# Fitting a nanobody to a bacterial CENP-V/GFA domain protein

The site on this bacterial CENP-V/GFA domain-containing protein posed a mixed chemical problem. Cysteines and aromatic rings lay among serines, arginines and acidic residues, so a binder had to cover nonpolar surface while finding partners for the polar groups it shielded from water.

Target sequence: MLTGGCLCGDIRYEAGAGAMHQSACHCSMCRRASGAPFVAWFSVPRANFRWLQGQPATYVSSEHGKRSFCPRCGTQLMFKDDRYADEVDLTTCSLDEPGRFAPQSHIYTATQVEWVRLADGLPRYAGSRDAVSAGA

Starting nanobody (VHH): QVQLQESGGGLVQAGGSLRLSCAASGYSISTYDHGWYRQAPGKEREFVAAIDAFGGTYYADSVKGRFTISRDNAKNTVYLQMNSLKPEDTAVYYCAALVPPRPRGDYWGQGTQVTVSS

Structure prediction before any mutation:
Amino acid sequence: MLTGGCLCGDIRYEAGAGAMHQSACHCSMCRRASGAPFVAWFSVPRANFRWLQGQPATYVSSEHGKRSFCPRCGTQLMFKDDRYADEVDLTTCSLDEPGRFAPQSHIYTATQVEWVRLADGLPRYAGSRDAVSAGA
Amino acid sequence: QVQLQESGGGLVQAGGSLRLSCAASGYSISTYDHGWYRQAPGKEREFVAAIDAFGGTYYADSVKGRFTISRDNAKNTVYLQMNSLKPEDTAVYYCAALVPPRPRGDYWGQGTQVTVSS
Repeated sequence: MLTGGCLCGDIRYEAGAGAMHQSACHCSMCRRASGAPFVAWFSVPRANFRWLQGQPATYVSSEHGKRSFCPRCGTQLMFKDDRYADEVDLTTCSLDEPGRFAPQSHIYTATQVEWVRLADGLPRYAGSRDAVSAGA
Repeated sequence: QVQLQESGGGLVQAGGSLRLSCAASGYSISTYDHGWYRQAPGKEREFVAAIDAFGGTYYADSVKGRFTISRDNAKNTVYLQMNSLKPEDTAVYYCAALVPPRPRGDYWGQGTQVTVSS
């Protein structure tokens, strides 16, 4: 059982078993939305997720993508892609215990900020993980 | 439906130039990051250049100073100007529309062949 929420406490959530796709995203949108050089994410099955408290605001960031955040404090919480409606993506650092869900890869390093230097030895993908893992 | 179509590839002598185009349909390029990638025979696909939704440009070390990525929002097209071409630039070049932060689900074109002869 995973729990998390926003900075001000207005929004709380619960996510059950099935965490997957633990990645650090270096894309320009994640950087602009958060003001951080990259954002760590993980996915859970939609059926295992519920809002416990509060109602996030939503920004439609692409034809299929929606970013949810706390309207009071701005904490970025969730991304939904309607092409993958059975999953939701959550920001790892919105978890109460984020240390248990370390990124397993870096994605979208094509737009990584040059002064970011990491020594974690994780796989790096210049776009999505699927494009590289398929070998083509 | 999102589609990307590359064009502008071909045979060119070393030191020459080519301009690749990636015509997008089904979405506006102004709201996505885009990348050019290439794959030589027997090798993994590698990153070449990217342009983000805010106009920032990014290049692999191997092409810096020789290649320029750009876009024309009115034509819904992303470009890669390739100058001072070398035989090691020979590859199929792919355009991609990047759909973060998902670990999968980027859109890819079919590719255009660039062959640089000595």

All structures and changes in binding described here were predicted by a computational model, and none was observed experimentally. Residues are numbered sequentially along each chain, without an antibody numbering scheme. Each trial made a change to the template, meaning the best design so far, and was compared with it.

## 1. Tyr58Gln

Tyr58Gln, in CDR2, was predicted to weaken binding greatly. The tyrosine had hydrogen-bonded to the target's Arg31 and rested against its Ala110 and Thr111. Glutamine kept only the Ala110 contact and added a bond to the backbone of target Gln112. New contacts nearby did not compensate, and a salt bridge from binder Lys64 to target Glu114 also disappeared. A broad ring with a polar tip probably suited this patch better than a flexible amide.

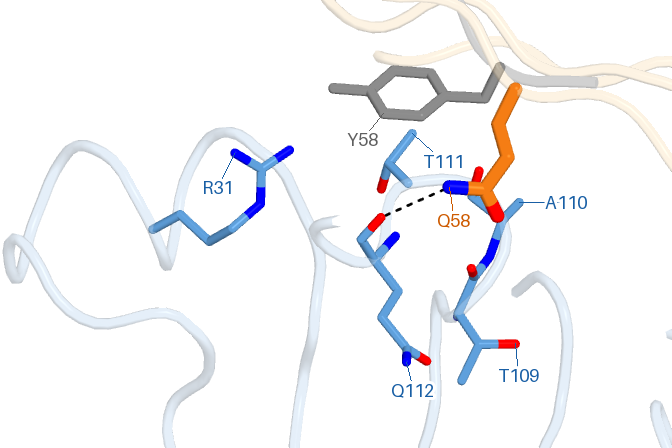
Tyr58Gln near target Arg31, Ala110, Thr111 and Gln112, with the old side chain gray, the new one orange and target residues blue. The close-ups each come from a single predicted structure, whose polar contacts are dashed; only those that persist from model to model count as bonds in the text.

## 2. Pro103Asp

Pro103Asp, in CDR3, was expected to enhance affinity, and this design became the template. Proline had touched target His21 and made backbone hydrogen bonds with Arg129 and Asp130. Aspartate gave up the Asp130 bond but added packing against target Ile107 and Arg129, along with a salt bridge to that arginine. Charge pairing plausibly helped, as might the extra packing. Elsewhere, binder Asp52 gained a salt bridge to target Arg31.

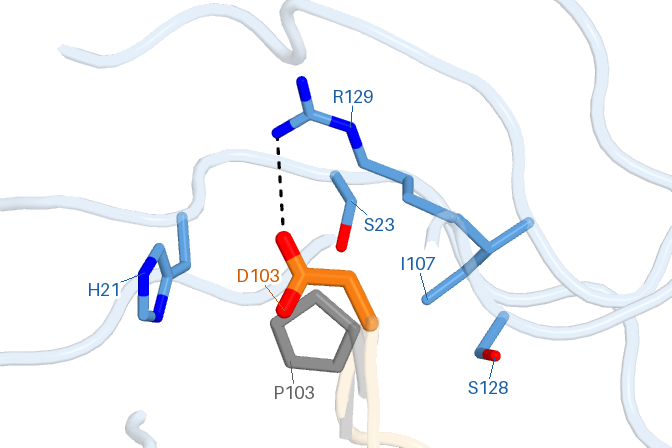
Pro103Asp beside target His21, Ile107 and Arg129.

## 3. Gly105Asp

Gly105Asp, in CDR3, was predicted to be tolerated without benefit, so glycine stayed. The backbone bond to target Arg83 survived, and the new side chain touched and hydrogen-bonded to target Tyr84. It also brought a negative charge close to target Asp130, which may have cancelled the gain.

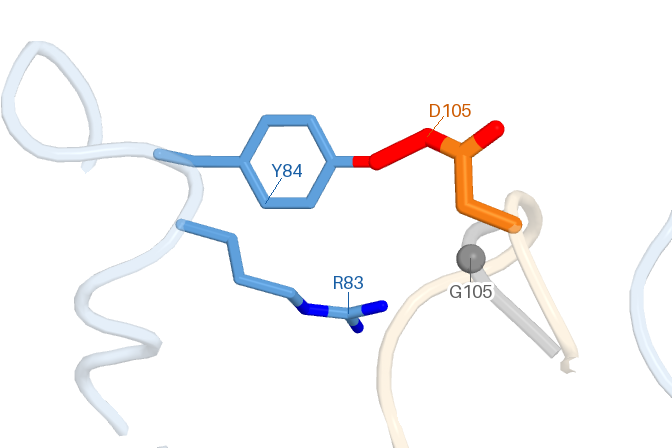
Gly105Asp with target Arg83 and Tyr84.

## 4. Arg102Ser

Arg102Ser, in CDR3, ranked about level with the template and was not kept. Arginine had lain against target Phe79, Asp81, Tyr84 and Asp89 and formed salt bridges with Glu87 and Asp89. Serine replaced these with a hydrogen bond to Asp81, while the backbone bond to target Tyr108 remained. The salt bridges may have returned little more than the cost of stripping water from their charges.

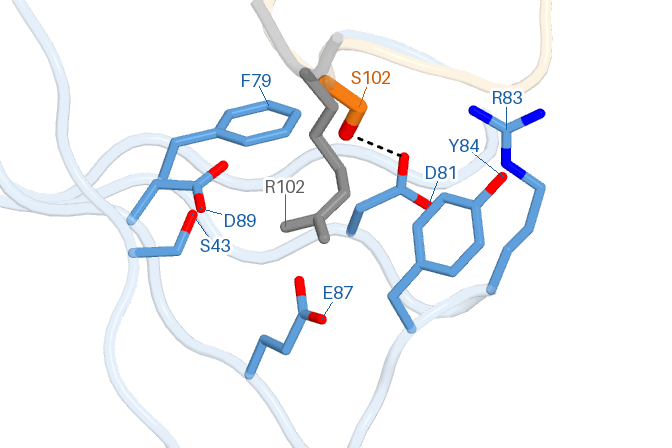
Arg102Ser among target Phe79, Asp81, Tyr84, Glu87 and Asp89.

## 5. Arg102His

Arg102His left predicted binding essentially unchanged, and the template retained arginine. Histidine still touched target Tyr84 and made hydrogen bonds to Glu87 and Asp89 in place of salt bridges. Arginine, serine and histidine all preserved the backbone bond to target Tyr108 and offered the acidic patch a polar partner, which may have been all this position required.

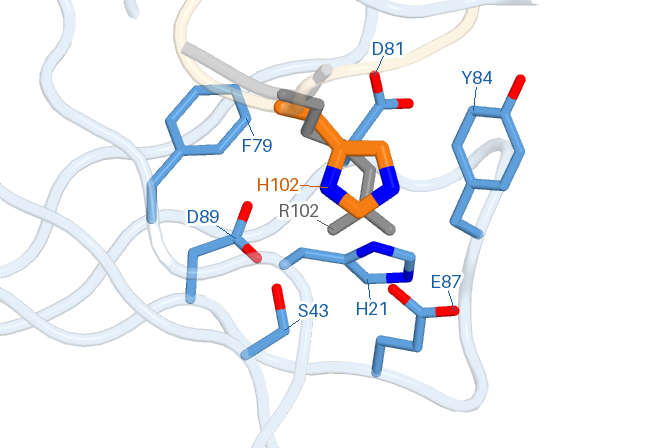
Arg102His with target Tyr84, Glu87 and Asp89.

## 6. Tyr107Thr

With Tyr107Thr, at the end of CDR3, the nanobody was predicted to bind worse. Tyrosine had hydrogen-bonded to target Arg83, whereas threonine scarcely reached it. Both carry a hydroxyl, so the reach of the ring probably mattered. Binder Tyr32, Asp33 and Asp52 also lost polar contacts, so the cost may not have been entirely local.

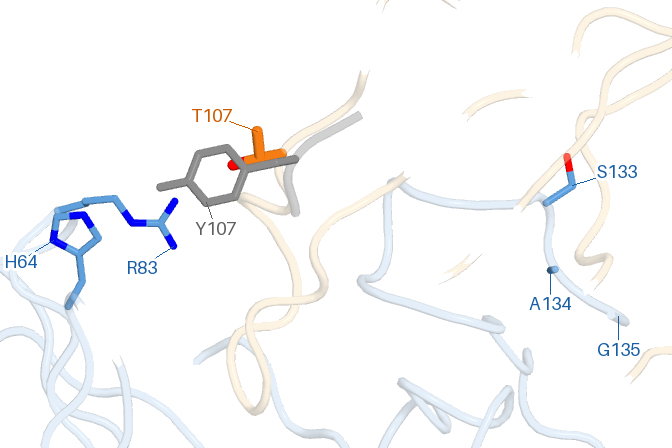
Tyr107Thr near target His64, Arg83 and Ser133.

## 7. Leu98Ile

Leu98Ile, in CDR3, was predicted to be severely damaging. Both isomers packed against target Tyr108, so the local contacts did not explain the loss. Elsewhere, binder framework residue Tyr37 lost its packing and hydrogen bond with target Ala126, and the salt bridge of binder Asp52 broke. Isoleucine branches closer to the backbone and may have shifted how the nanobody sat.

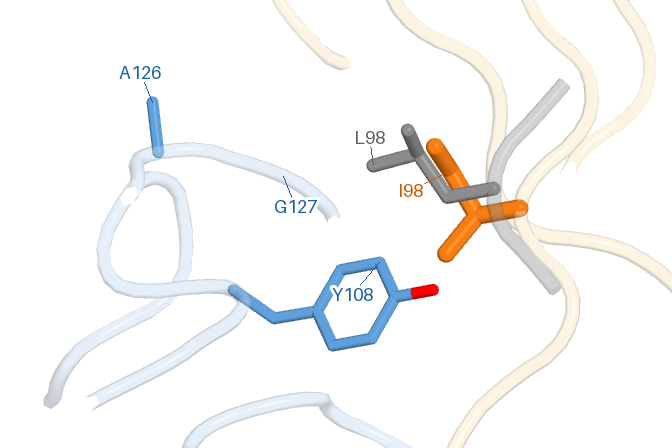
Leu98Ile beside target Tyr108, Ala126 and Gly127.

## 8. Asp103Gln

Asp103Gln, in CDR3, was expected to reduce affinity. Glutamine kept the backbone bond with target Arg129 and added hydrogen bonds to target Ser23 and the His21 backbone. However, it lost the Arg129 salt bridge and the contact with target Ile107. The neutral hydrogen bonds were apparently a poor exchange for the charge and fit of aspartate.

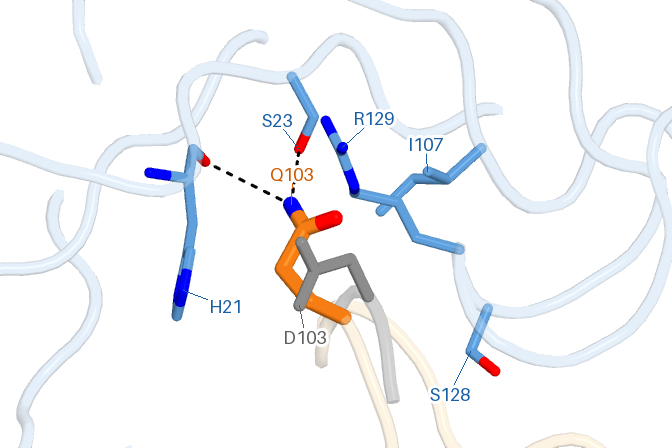
Asp103Gln with target His21, Ser23, Ile107 and Arg129.

## 9. Tyr58Pro

The CDR2 change Tyr58Pro ranked lower than the template. Proline still lay against target Ala110 and Thr111 but offered no hydrogen bond to Arg31, and binder Asp33 lost its bond to the backbone of target Ser28. Together with the glutamine result, this suggested that tyrosine was valuable for both covering the patch and reaching the arginine.

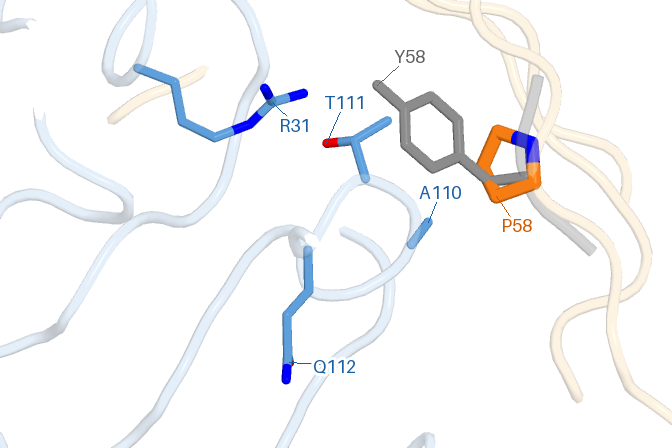
Tyr58Pro near target Arg31, Ala110 and Thr111.

## 10. Gly26Arg

Gly26Arg, in CDR1, was predicted to be neutral and was not carried forward. Glycine had only grazed target Glu63, and arginine found no lasting partner. An opposite charge in the neighbourhood was evidently not enough to produce a salt bridge.

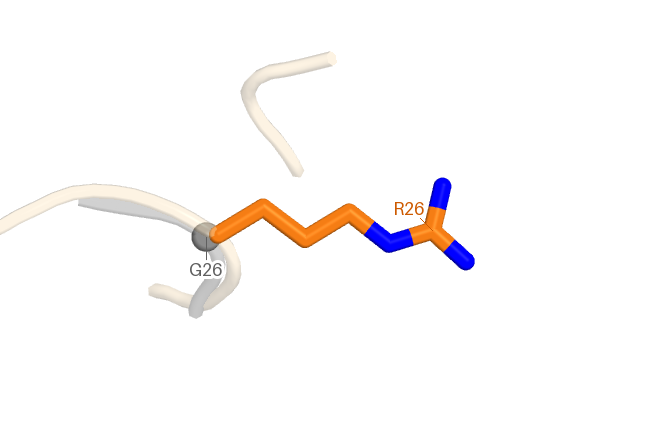
Gly26Arg, with no target residue close enough to be drawn.

## 11. Asp103Ser

Asp103Ser was predicted to weaken binding, so aspartate remained in CDR3. Serine preserved the packing and backbone bond with target Arg129 but lost the salt bridge and the contacts with target His21 and Ile107. Aspartate had now outranked proline, glutamine and serine, probably because it alone paired with the arginine's charge and touched Ile107.

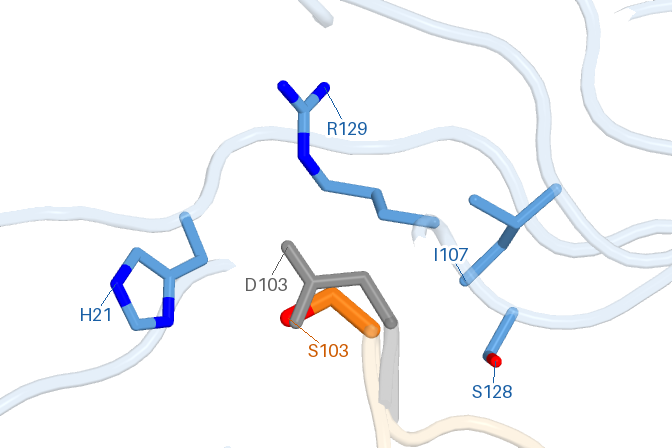
Asp103Ser beside target His21, Ile107 and Arg129.

## 12. Gly26Thr

Gly26Thr ranked about the same as the template, which kept its glycine. The faint contact with target Glu63 gave way to no stable contact at all. As with arginine, this CDR1 side chain seemed too peripheral to matter.

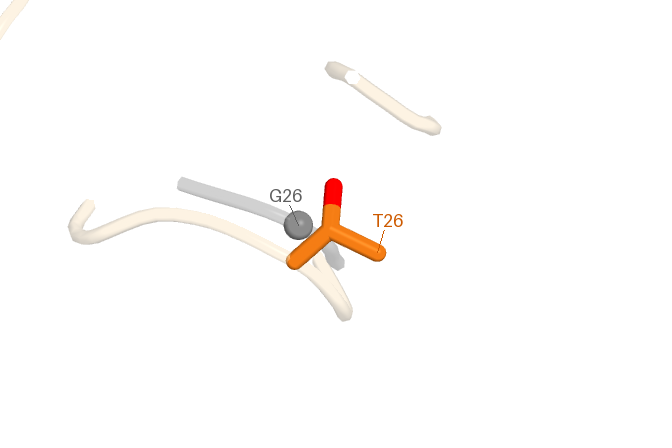
Gly26Thr, with no target residue near enough to appear.

## 13. Pro100Gly

Pro100Gly, in CDR3, was predicted to be advantageous and joined Asp103 in the template. Proline had packed against target Cys27 and Tyr108. Glycine surrendered that packing, and its backbone took over a hydrogen bond to Tyr108 from binder Val99. Binder Asp33 and Tyr107 settled against target Thr111 and Arg83, respectively, while binder Arg102 lost its packing with target Asp89. Unlike proline, glycine has a backbone NH and great conformational freedom, which may have let the loop seat better.

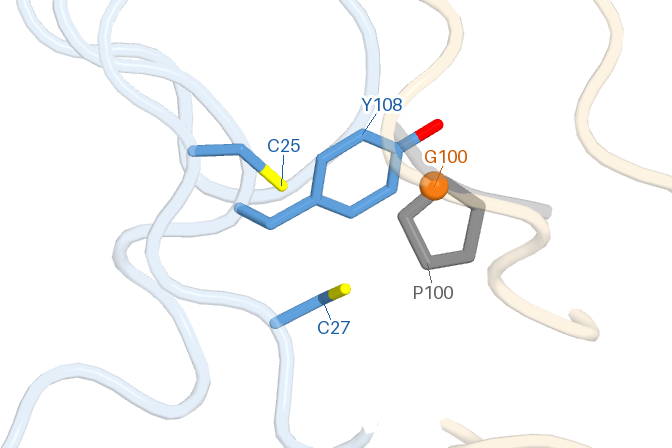
Pro100Gly with target Cys25, Cys27 and Tyr108.

## 14. Asp106Val

Asp106Val, in CDR3, was expected to reduce affinity. Aspartate had hydrogen-bonded to target Tyr108 and to both the side chain and backbone of Ser128, despite the nearby negative charge of target Asp130. Valine removed that repulsion and packed against target Tyr108, Gly127 and Ser128, but could not make those bonds. The backbone bond to Tyr108 also returned from binder Gly100 to Val99, and binder Gly105 lost its bond to target Arg83. The polar network appeared to be worth more than the nonpolar contact.

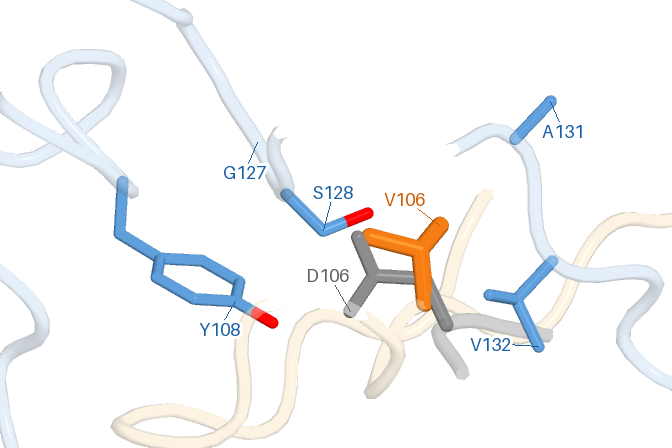
Asp106Val against target Tyr108, Gly127 and Ser128.

## 15. Asp106Lys

The Asp106Lys design was predicted to bind far worse, and the template stood. Although its charge complemented target Asp130, lysine only brushed that residue and lost aspartate's contacts with target Tyr108 and Ser128. Binder Tyr32 and Tyr37 also lost hydrogen bonds to the target backbone. Giving up packing as well as hydrogen bonds may explain why lysine fared worse than valine.

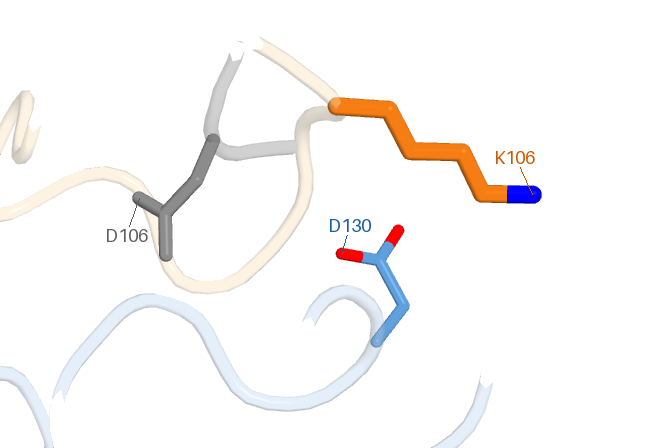
Asp106Lys near target Asp130, with the old binder laid onto the new pose.

## The final design and what the target wants

The best design carried Pro100Gly and Pro103Asp. It ranked far higher than the starting nanobody, and its interface was predicted with confidence.

Final sequence: QVQLQESGGGLVQAGGSLRLSCAASGYSISTYDHGWYRQAPGKEREFVAAIDAFGGTYYADSVKGRFTISRDNAKNTVYLQMNSLKPEDTAVYYCAALVGPRDRGDYWGQGTQVTVSS

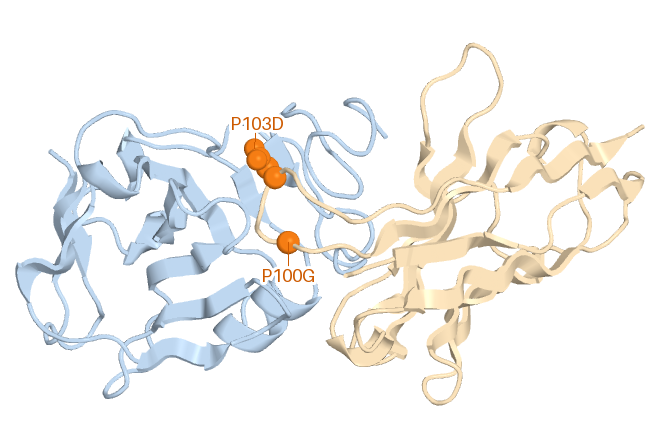
The whole final complex, with the target pale blue, the binder pale orange and the changes Pro100Gly and Pro103Asp marked by orange spheres.

The predictions favored a CDR3 fitted closely around target Tyr108, with leucine at binder position 98, a flexible glycine at 100 and a hydrogen-bonding aspartate at 106. They also favored aspartate at 103, against target His21, Ile107 and Arg129, although its salt bridge was absent from the final model, so fit may have mattered as much as charge. Tyrosines were preferred at binder positions 58 and 107, where they reached target Arg31 and Arg83. Binder Pro101 covered target Cys25, Cys30, Trp41 and Phe79, but its importance was not tested.

Binder positions 26, 102 and 105 accepted the substitutions tried without predicted gain. The predictions argued against isoleucine at 98, smaller side chains at 58 and 107, neutral residues at 103, and nonpolar or positive ones at 106. Overall, they favored side chains whose length and shape placed them against a specific partner, and gave no reward for merely putting an opposite charge nearby.